Q: The target is BfpH from Roseobacteraceae: MLSLVTAACIGQAAAAYNIDPVVIAAIMRTEGGTVGQYTENTNGTRDLGPMQINDDVWVGEVADHFFRGNERLAERELLNNGCFNVRAGAWILRRNIDLSDGDVLEGVGRYHSWTVRHKERYKGAFMRSIRSITGISRN

The starting minibinder is: MSKEELEKKVEKVEKKYPEEFKKQLKLVKEKTNLNPLLQKEIAAFNVLEEIYGEDESVKILPFPD

Co-folded model of the target and the binder:
Amino acid sequence: MLSLVTAACIGQAAAAYNIDPVVIAAIMRTEGGTVGQYTENTNGTRDLGPMQINDDVWVGEVADHFFRGNERLAERELLNNGCFNVRAGAWILRRNIDLSDGDVLEGVGRYHSWTVRHKERYKGAFMRSIRSITGISRN
Amino acid sequence: MSKEELEKKVEKVEKKYPEEFKKQLKLVKEKTNLNPLLQKEIAAFNVLEEIYGEDESVKILPFPD
């Protein structure tokens, strides 16, 4: 059964990990993922749900942290539970921000990729999403 | 990139395009409660993207080679 993302659960995820909810919403808009769906990568791994959480990189850690090591349950929840997907994404983002000495934009870039080119491209897309959500005109 | 290096790059945009940067920073501060460094980064990005277009914005941050 699919559980959709709500504004309330975005706010709850933001509060749990001390991240501005606009940042989480902008990542969701940048990623463009959908509850119950995944994007297949060229290396055969999958990016799951609204926050596009990579199964190969993250399912094991999500299972350990949230599900007592049950990877099958973790994968199912990441794919089909929108509010959990967002909470797990916020948890991942907080880790990247902390690894970046509290630099939110760097953490956002690292959320997507640690390579300089991919990271910088993602930061740009993220800042465009901030403009879209907030209504700021660049001119 | 270090925080100091990033701040210097934002400062280059502010120095080169001071009125555009001031306008954007004011809008970002009005519309968001984001931390001050992120607000400045968004303001600088918006200025550069308006002047150089979307295709160039990926190359501008940190700065063109």

All structures and outcomes here are computed predictions, unconfirmed by measurement.

Would the binder mutations L6M/N35E hurt how it sticks to the target?

A: No, they should help, actually, and this variant becomes the baseline. Loop residue N35 only grazes target V104, whereas the longer E35 rests against it. M6, in helix 1, loses a faint contact with target D103, but binder K3 gains target G102 and D103. Either mutation could be responsible.

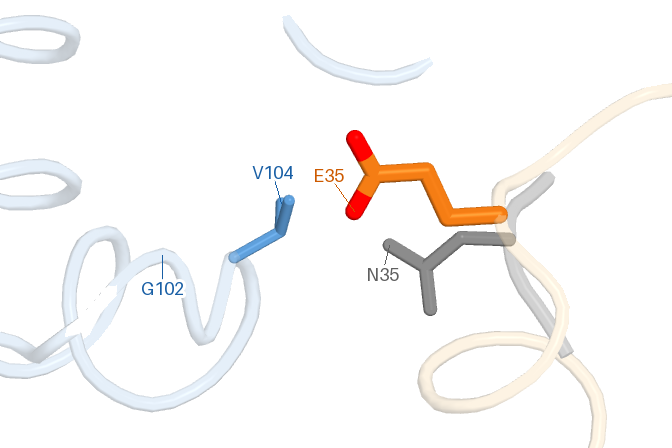
N35E near target G102 and V104, with the old side chain gray, the new one orange and target residues blue. Dashes in these pictures mark polar contacts in a single prediction; the text counts only contacts that most of the models share.

Q: Give a verdict on E4I/E49Q: tighter, looser, or the same binding?

A: Much looser, by prediction, with no reliable bound arrangement. Binder E4 has no lasting target contact, but E49, in helix 3, forms salt bridges with target R128, R131 and R138. Removing its negative charge is the likelier cause.

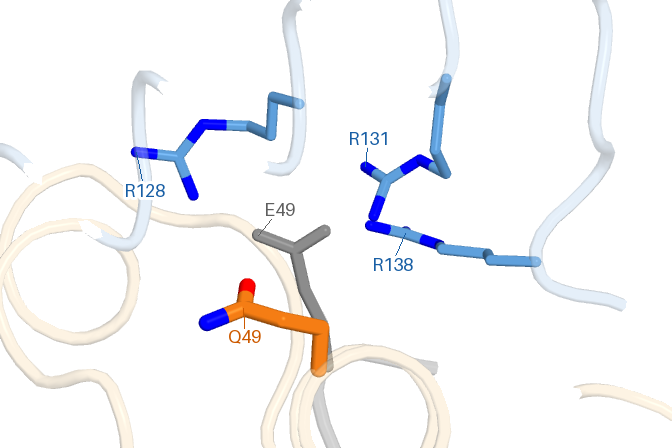
E49Q overlaid on the earlier pose, with target R128, R131 and R138.

Q: Does E54Y/P64N make the association less stable?

A: Yes, the modelled association becomes far less stable. In helix 4, Y54 keeps glutamate's contact with target R128 and adds R121, G124 and A125. However, loop residue 64 loses target E120, and binder E49 loses its bridge to target R138. These losses may outweigh the gains.

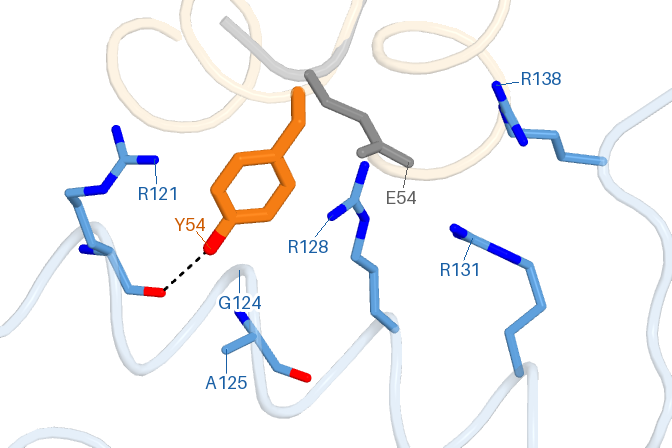
E54Y among target R121, G124, A125 and R128.

Q: How does L27W/L38M affect binding strength?

A: Predicted strength decreases sharply. In helix 2, W27 lies against target I136, S137 and N139, where leucine made only glancing contact. In helix 3, M38 keeps target V104 but trades L105 for F126. Binder K3 also loses its contacts. The bulkier or more flexible side chains may disturb the fit.

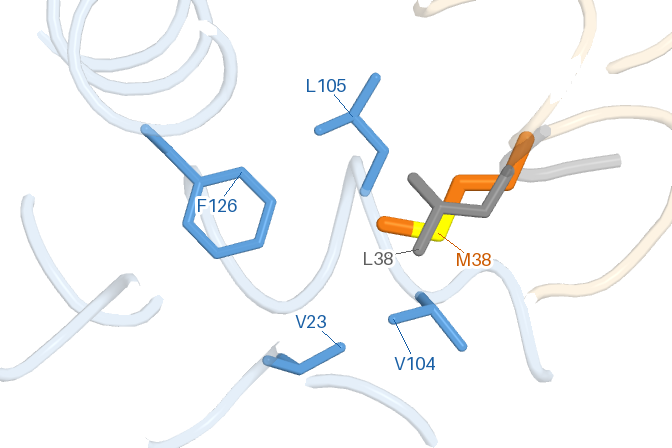
L38M beside target V23, V104, L105 and F126.

Q: If E50D/P62L were made, would binding suffer?

A: No, it is expected to improve, and both mutations join the baseline. In helix 4, P62 has no stable partner, while L62 nestles against target E120, K123 and M127, plausibly burying nonpolar surface. In helix 3, the shorter D50 moves its salt bridge from target R138 to R131. Both may contribute.

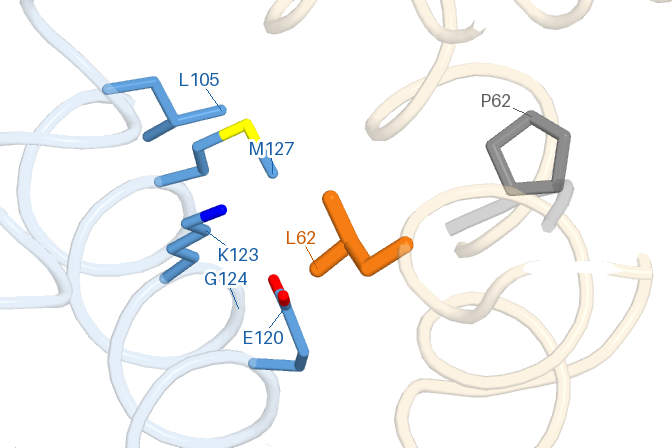
P62L near target E120, K123 and M127, with the old binder overlaid on the new pose.

Q: Would L38F/F45Y/F63M hurt the binder's hold?

A: Yes, it's predicted to hurt. F38 adds target F126, and Y45, in helix 3, hydrogen-bonds to target R128. But binder E49 loses its bridge to that arginine, perhaps through competition, and loop residue 63 loses target R117.

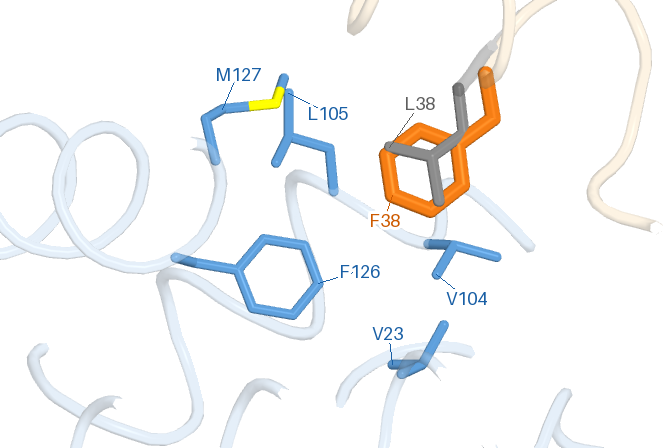
L38F beside target V104, L105 and F126.

Q: Is binding with E35D/E54P/F63M tighter, looser, or the same?

A: Likely about the same, so the baseline stays. The shorter D35 only brushes target V104, P54 touches target R128 without a salt bridge, and M63 keeps target E120 but not R117. These lost contacts seem dispensable here.

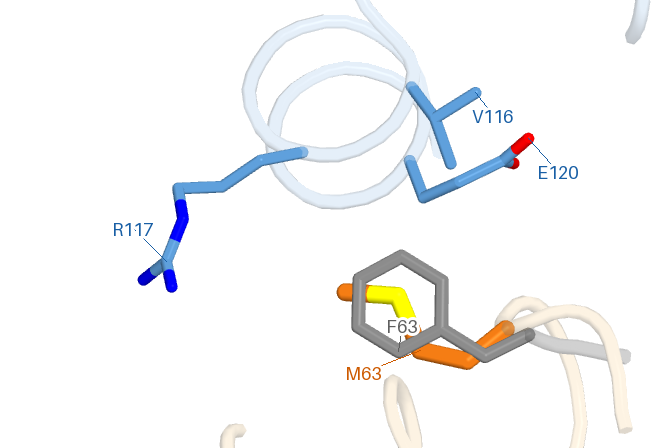
F63M near target V116, R117 and E120.

Q: Does E41D/I42D destabilize the association?

A: Yes, severely: the prediction yields no dependable complex. In the baseline's helix 3, E41 touches target L105 close to the acidic D103, and I42 covers target M127 and I130. D41 keeps that like charge, while D42 brings charge to a hydrophobic patch, probably the greater cost.

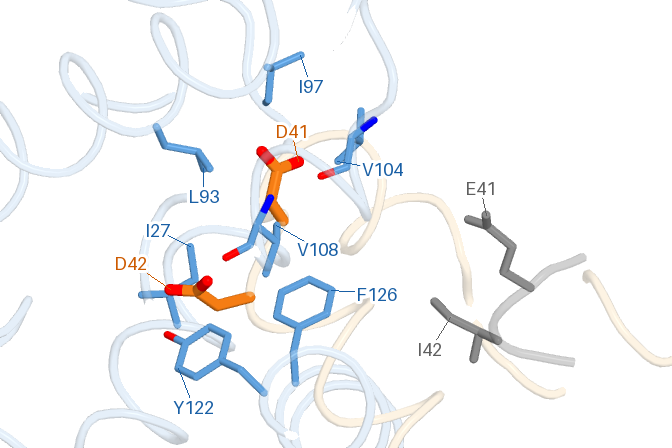
E41D/I42D overlaid on the earlier pose, with target residues including V104, V108 and F126.

Q: Identify the impact of L34I/F63N on binding strength.

A: Computed strength is essentially unaffected, and neither mutation is kept. Loop residue I34 gives up target V22 but makes a backbone hydrogen bond to target D20. N63 loses target R117 and scarcely reaches E120. New contacts from nearby binder residues may compensate.

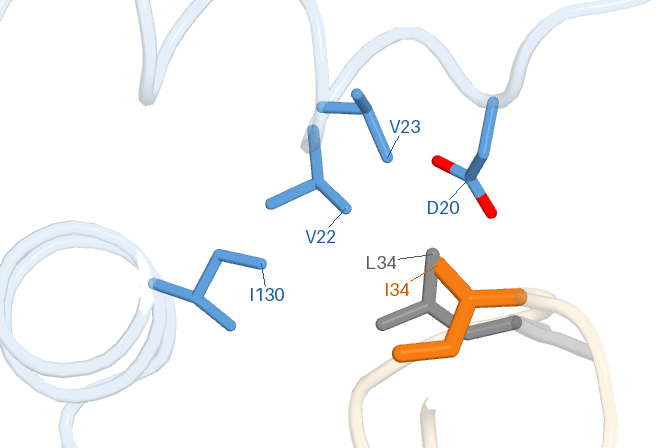
L34I near target D20, V22, V23 and I130.

Q: With D50E/E54L, would binding suffer?

A: Yes, it is expected to. E50 switches its salt bridge from target R131 back to R138, and L54 still touches target R128 but cannot pair with its charge. Either change could explain the decline.

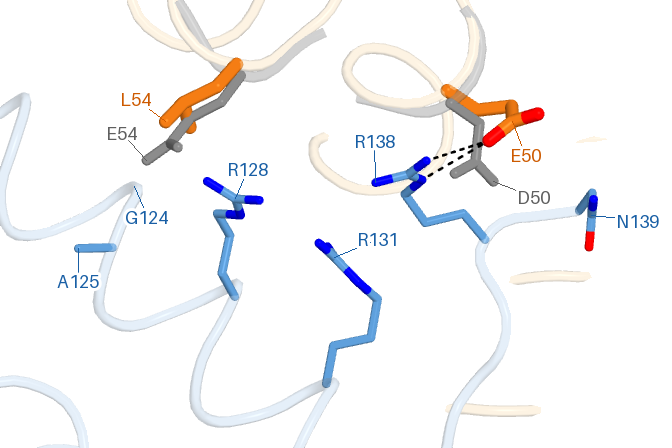
D50E/E54L facing target R128, R131, R138 and N139.

Q: Would E41L/E49R hurt how the binder sticks?

A: Yes, it's predicted to hurt badly, leaving no convincing placement. L41 removes a negative charge near target D103, which seems harmless. But R49 puts a positive charge where glutamate paired with target R128 and R131, so repulsion is a likely explanation.

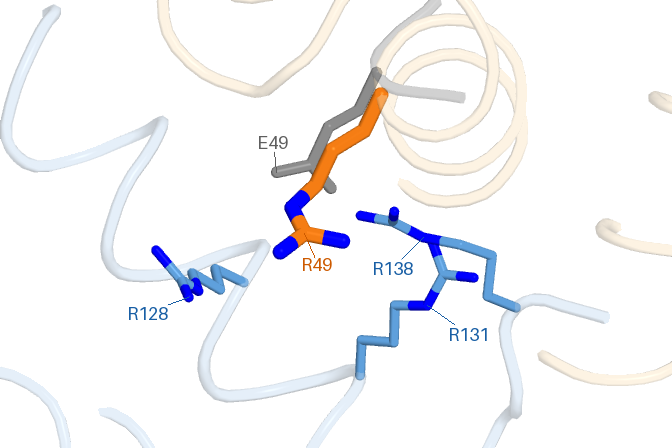
E49R with target R128, R131 and R138.

Q: What is the verdict on N46K/E49V/L62I?

A: Far looser in the prediction, with the binding position unresolved. In helix 3, K46 brings positive charge where asparagine touched target R131, and V49 cannot form salt bridges. I62 reshapes the side chain that met target E120, K123 and M127. The charge changes are the stronger suspects.

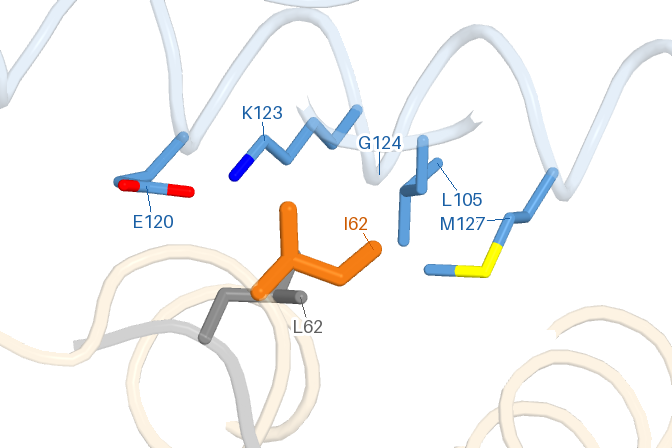
L62I overlaid on the earlier pose, with target E120, K123 and M127.

Q: Does E41R/L62N make the association less stable?

A: Yes, modelled stability drops. R41 keeps target L105 but exchanges one like-charged neighbour, target D103, for another, K123. The polar N62 hydrogen-bonds to the backbone of target E120 yet gives up K123 and M127, possibly a poor trade.

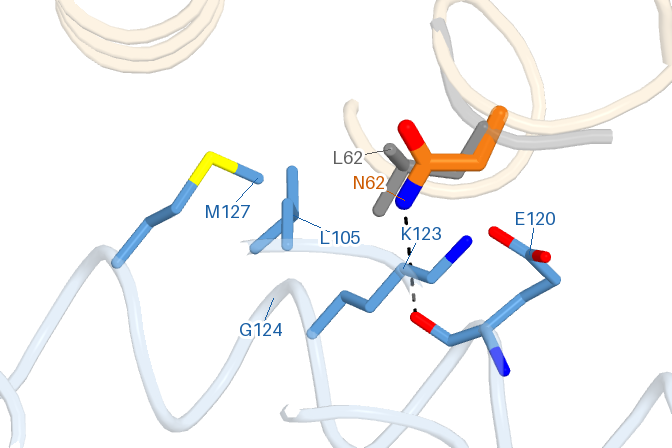
L62N beside target E120, K123 and M127.

Q: What does E41P/L62E do to binding strength?

A: Predicted strength falls steeply, and no trustworthy complex emerges. Proline may distort helix 3 where it meets target L105, while E62 replaces leucine's nonpolar contacts with an acid near target E120.

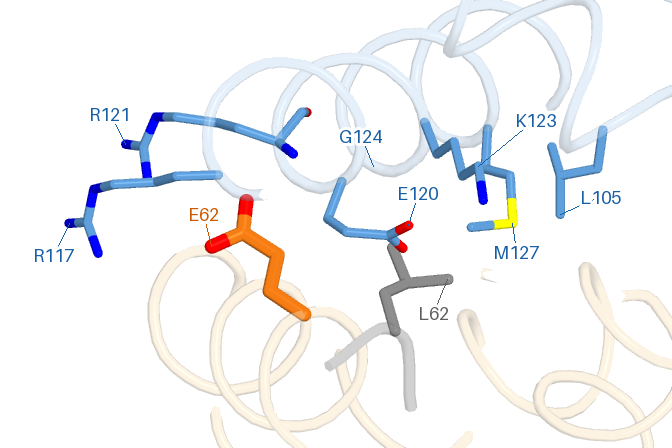
L62E with target residues including E120, K123 and M127.

Q: If L27E/E54F/K59E were made, would binding suffer?

A: No, predicted binding improves, and all three enter the baseline. E27 keeps leucine's contact with target I136 and hydrogen-bonds to both the backbone and side chain of target S137. F54 gives up a salt bridge but spreads across target R121, G124, A125 and R128. Position 59, in helix 4, has no consistent contact either way. Since the earlier variant with a similar ring, Y54, fared poorly, the ring alone cannot be credited.

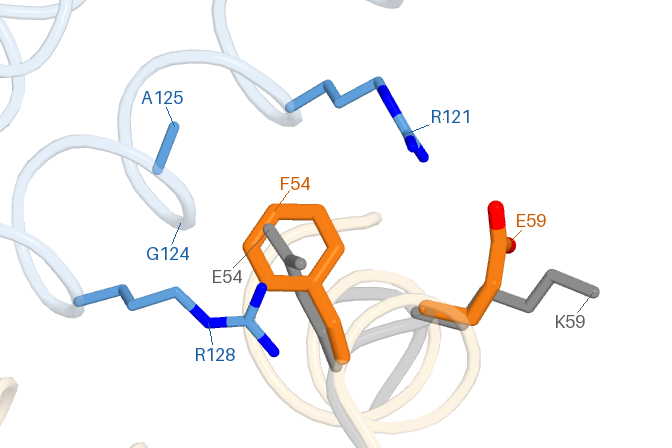
E54F/K59E with target R121, G124, A125 and R128.

Q: Would K3I/K31Y/T32H hurt binding?

A: Yes, it's predicted to hurt greatly. I3 still touches target D103. In helix 2, Y31 shifts a hydrogen bond from the backbone of target G135 to T134, and loop residue H32 skims target D20 instead of T134. Binder E27 and L34 lose some packing, but these modest changes don't fully explain the drop.

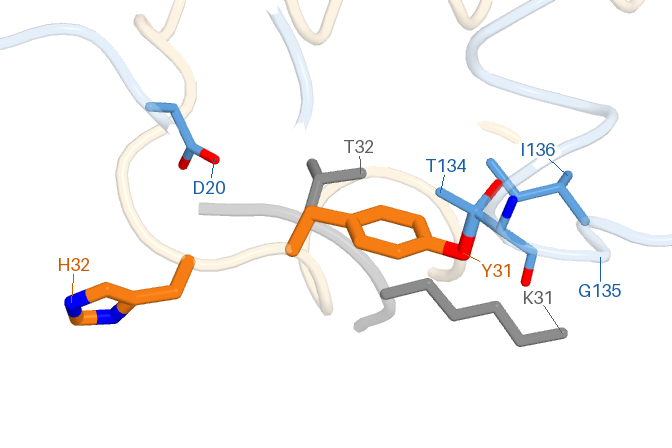
K31Y/T32H near target D20, T134, G135 and I136.

Q: And Q24D/E27H/F54E: tighter, looser, or the same?

A: Much looser, as modelled. In helix 2, D24 and H27 lose the hydrogen bonds to target S137. E54 gains a bridge to target R138 and keeps R128, but abandons R121, G124 and A125. Weakening two regions together probably accounts for it.

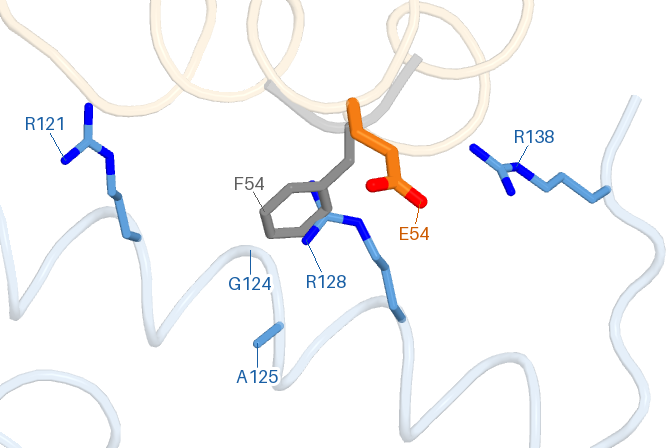
F54E among target R121, G124, A125, R128 and R138.

Q: Which design is best overall?

A: The one carrying L6M/L27E/N35E/E50D/E54F/K59E/P62L. It is predicted to bind far better than the start, with a confidently modelled interface.

Its sequence is: MSKEEMEKKVEKVEKKYPEEFKKQLKEVKEKTNLEPLLQKEIAAFNVLEDIYGFDESVEILLFPD

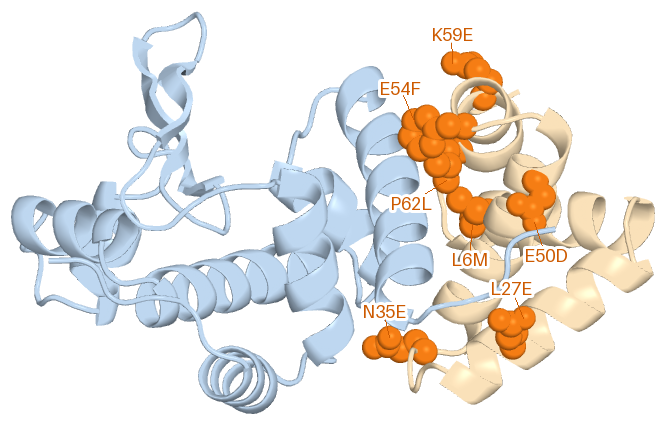
The final complex, with the target pale blue, the binder pale orange and side chains that differ from the start as orange spheres.

Q: What does this target want from a binder?

A: The predictions favor a hydrophobic centre: binder L38 on target V104 and L105, with binder I42, F45 and L62 around target M127. Beside it, they favor acids, with binder E49, D50 and D55 pairing with target R128, R131 and R121, respectively. Binder Q24, E27 and K31 supply hydrogen bonds to the target's loop from G135 to S137. Binder F54 covers the target helix around G124, though results at that position are mixed, and position 63 appears tolerant.

They disfavor variants that remove the acid at binder position 49, put polar or charged residues at 42 or 62, or add bulk at 31 and 32. Because mutations always come in groups here, each single-position preference remains an inference.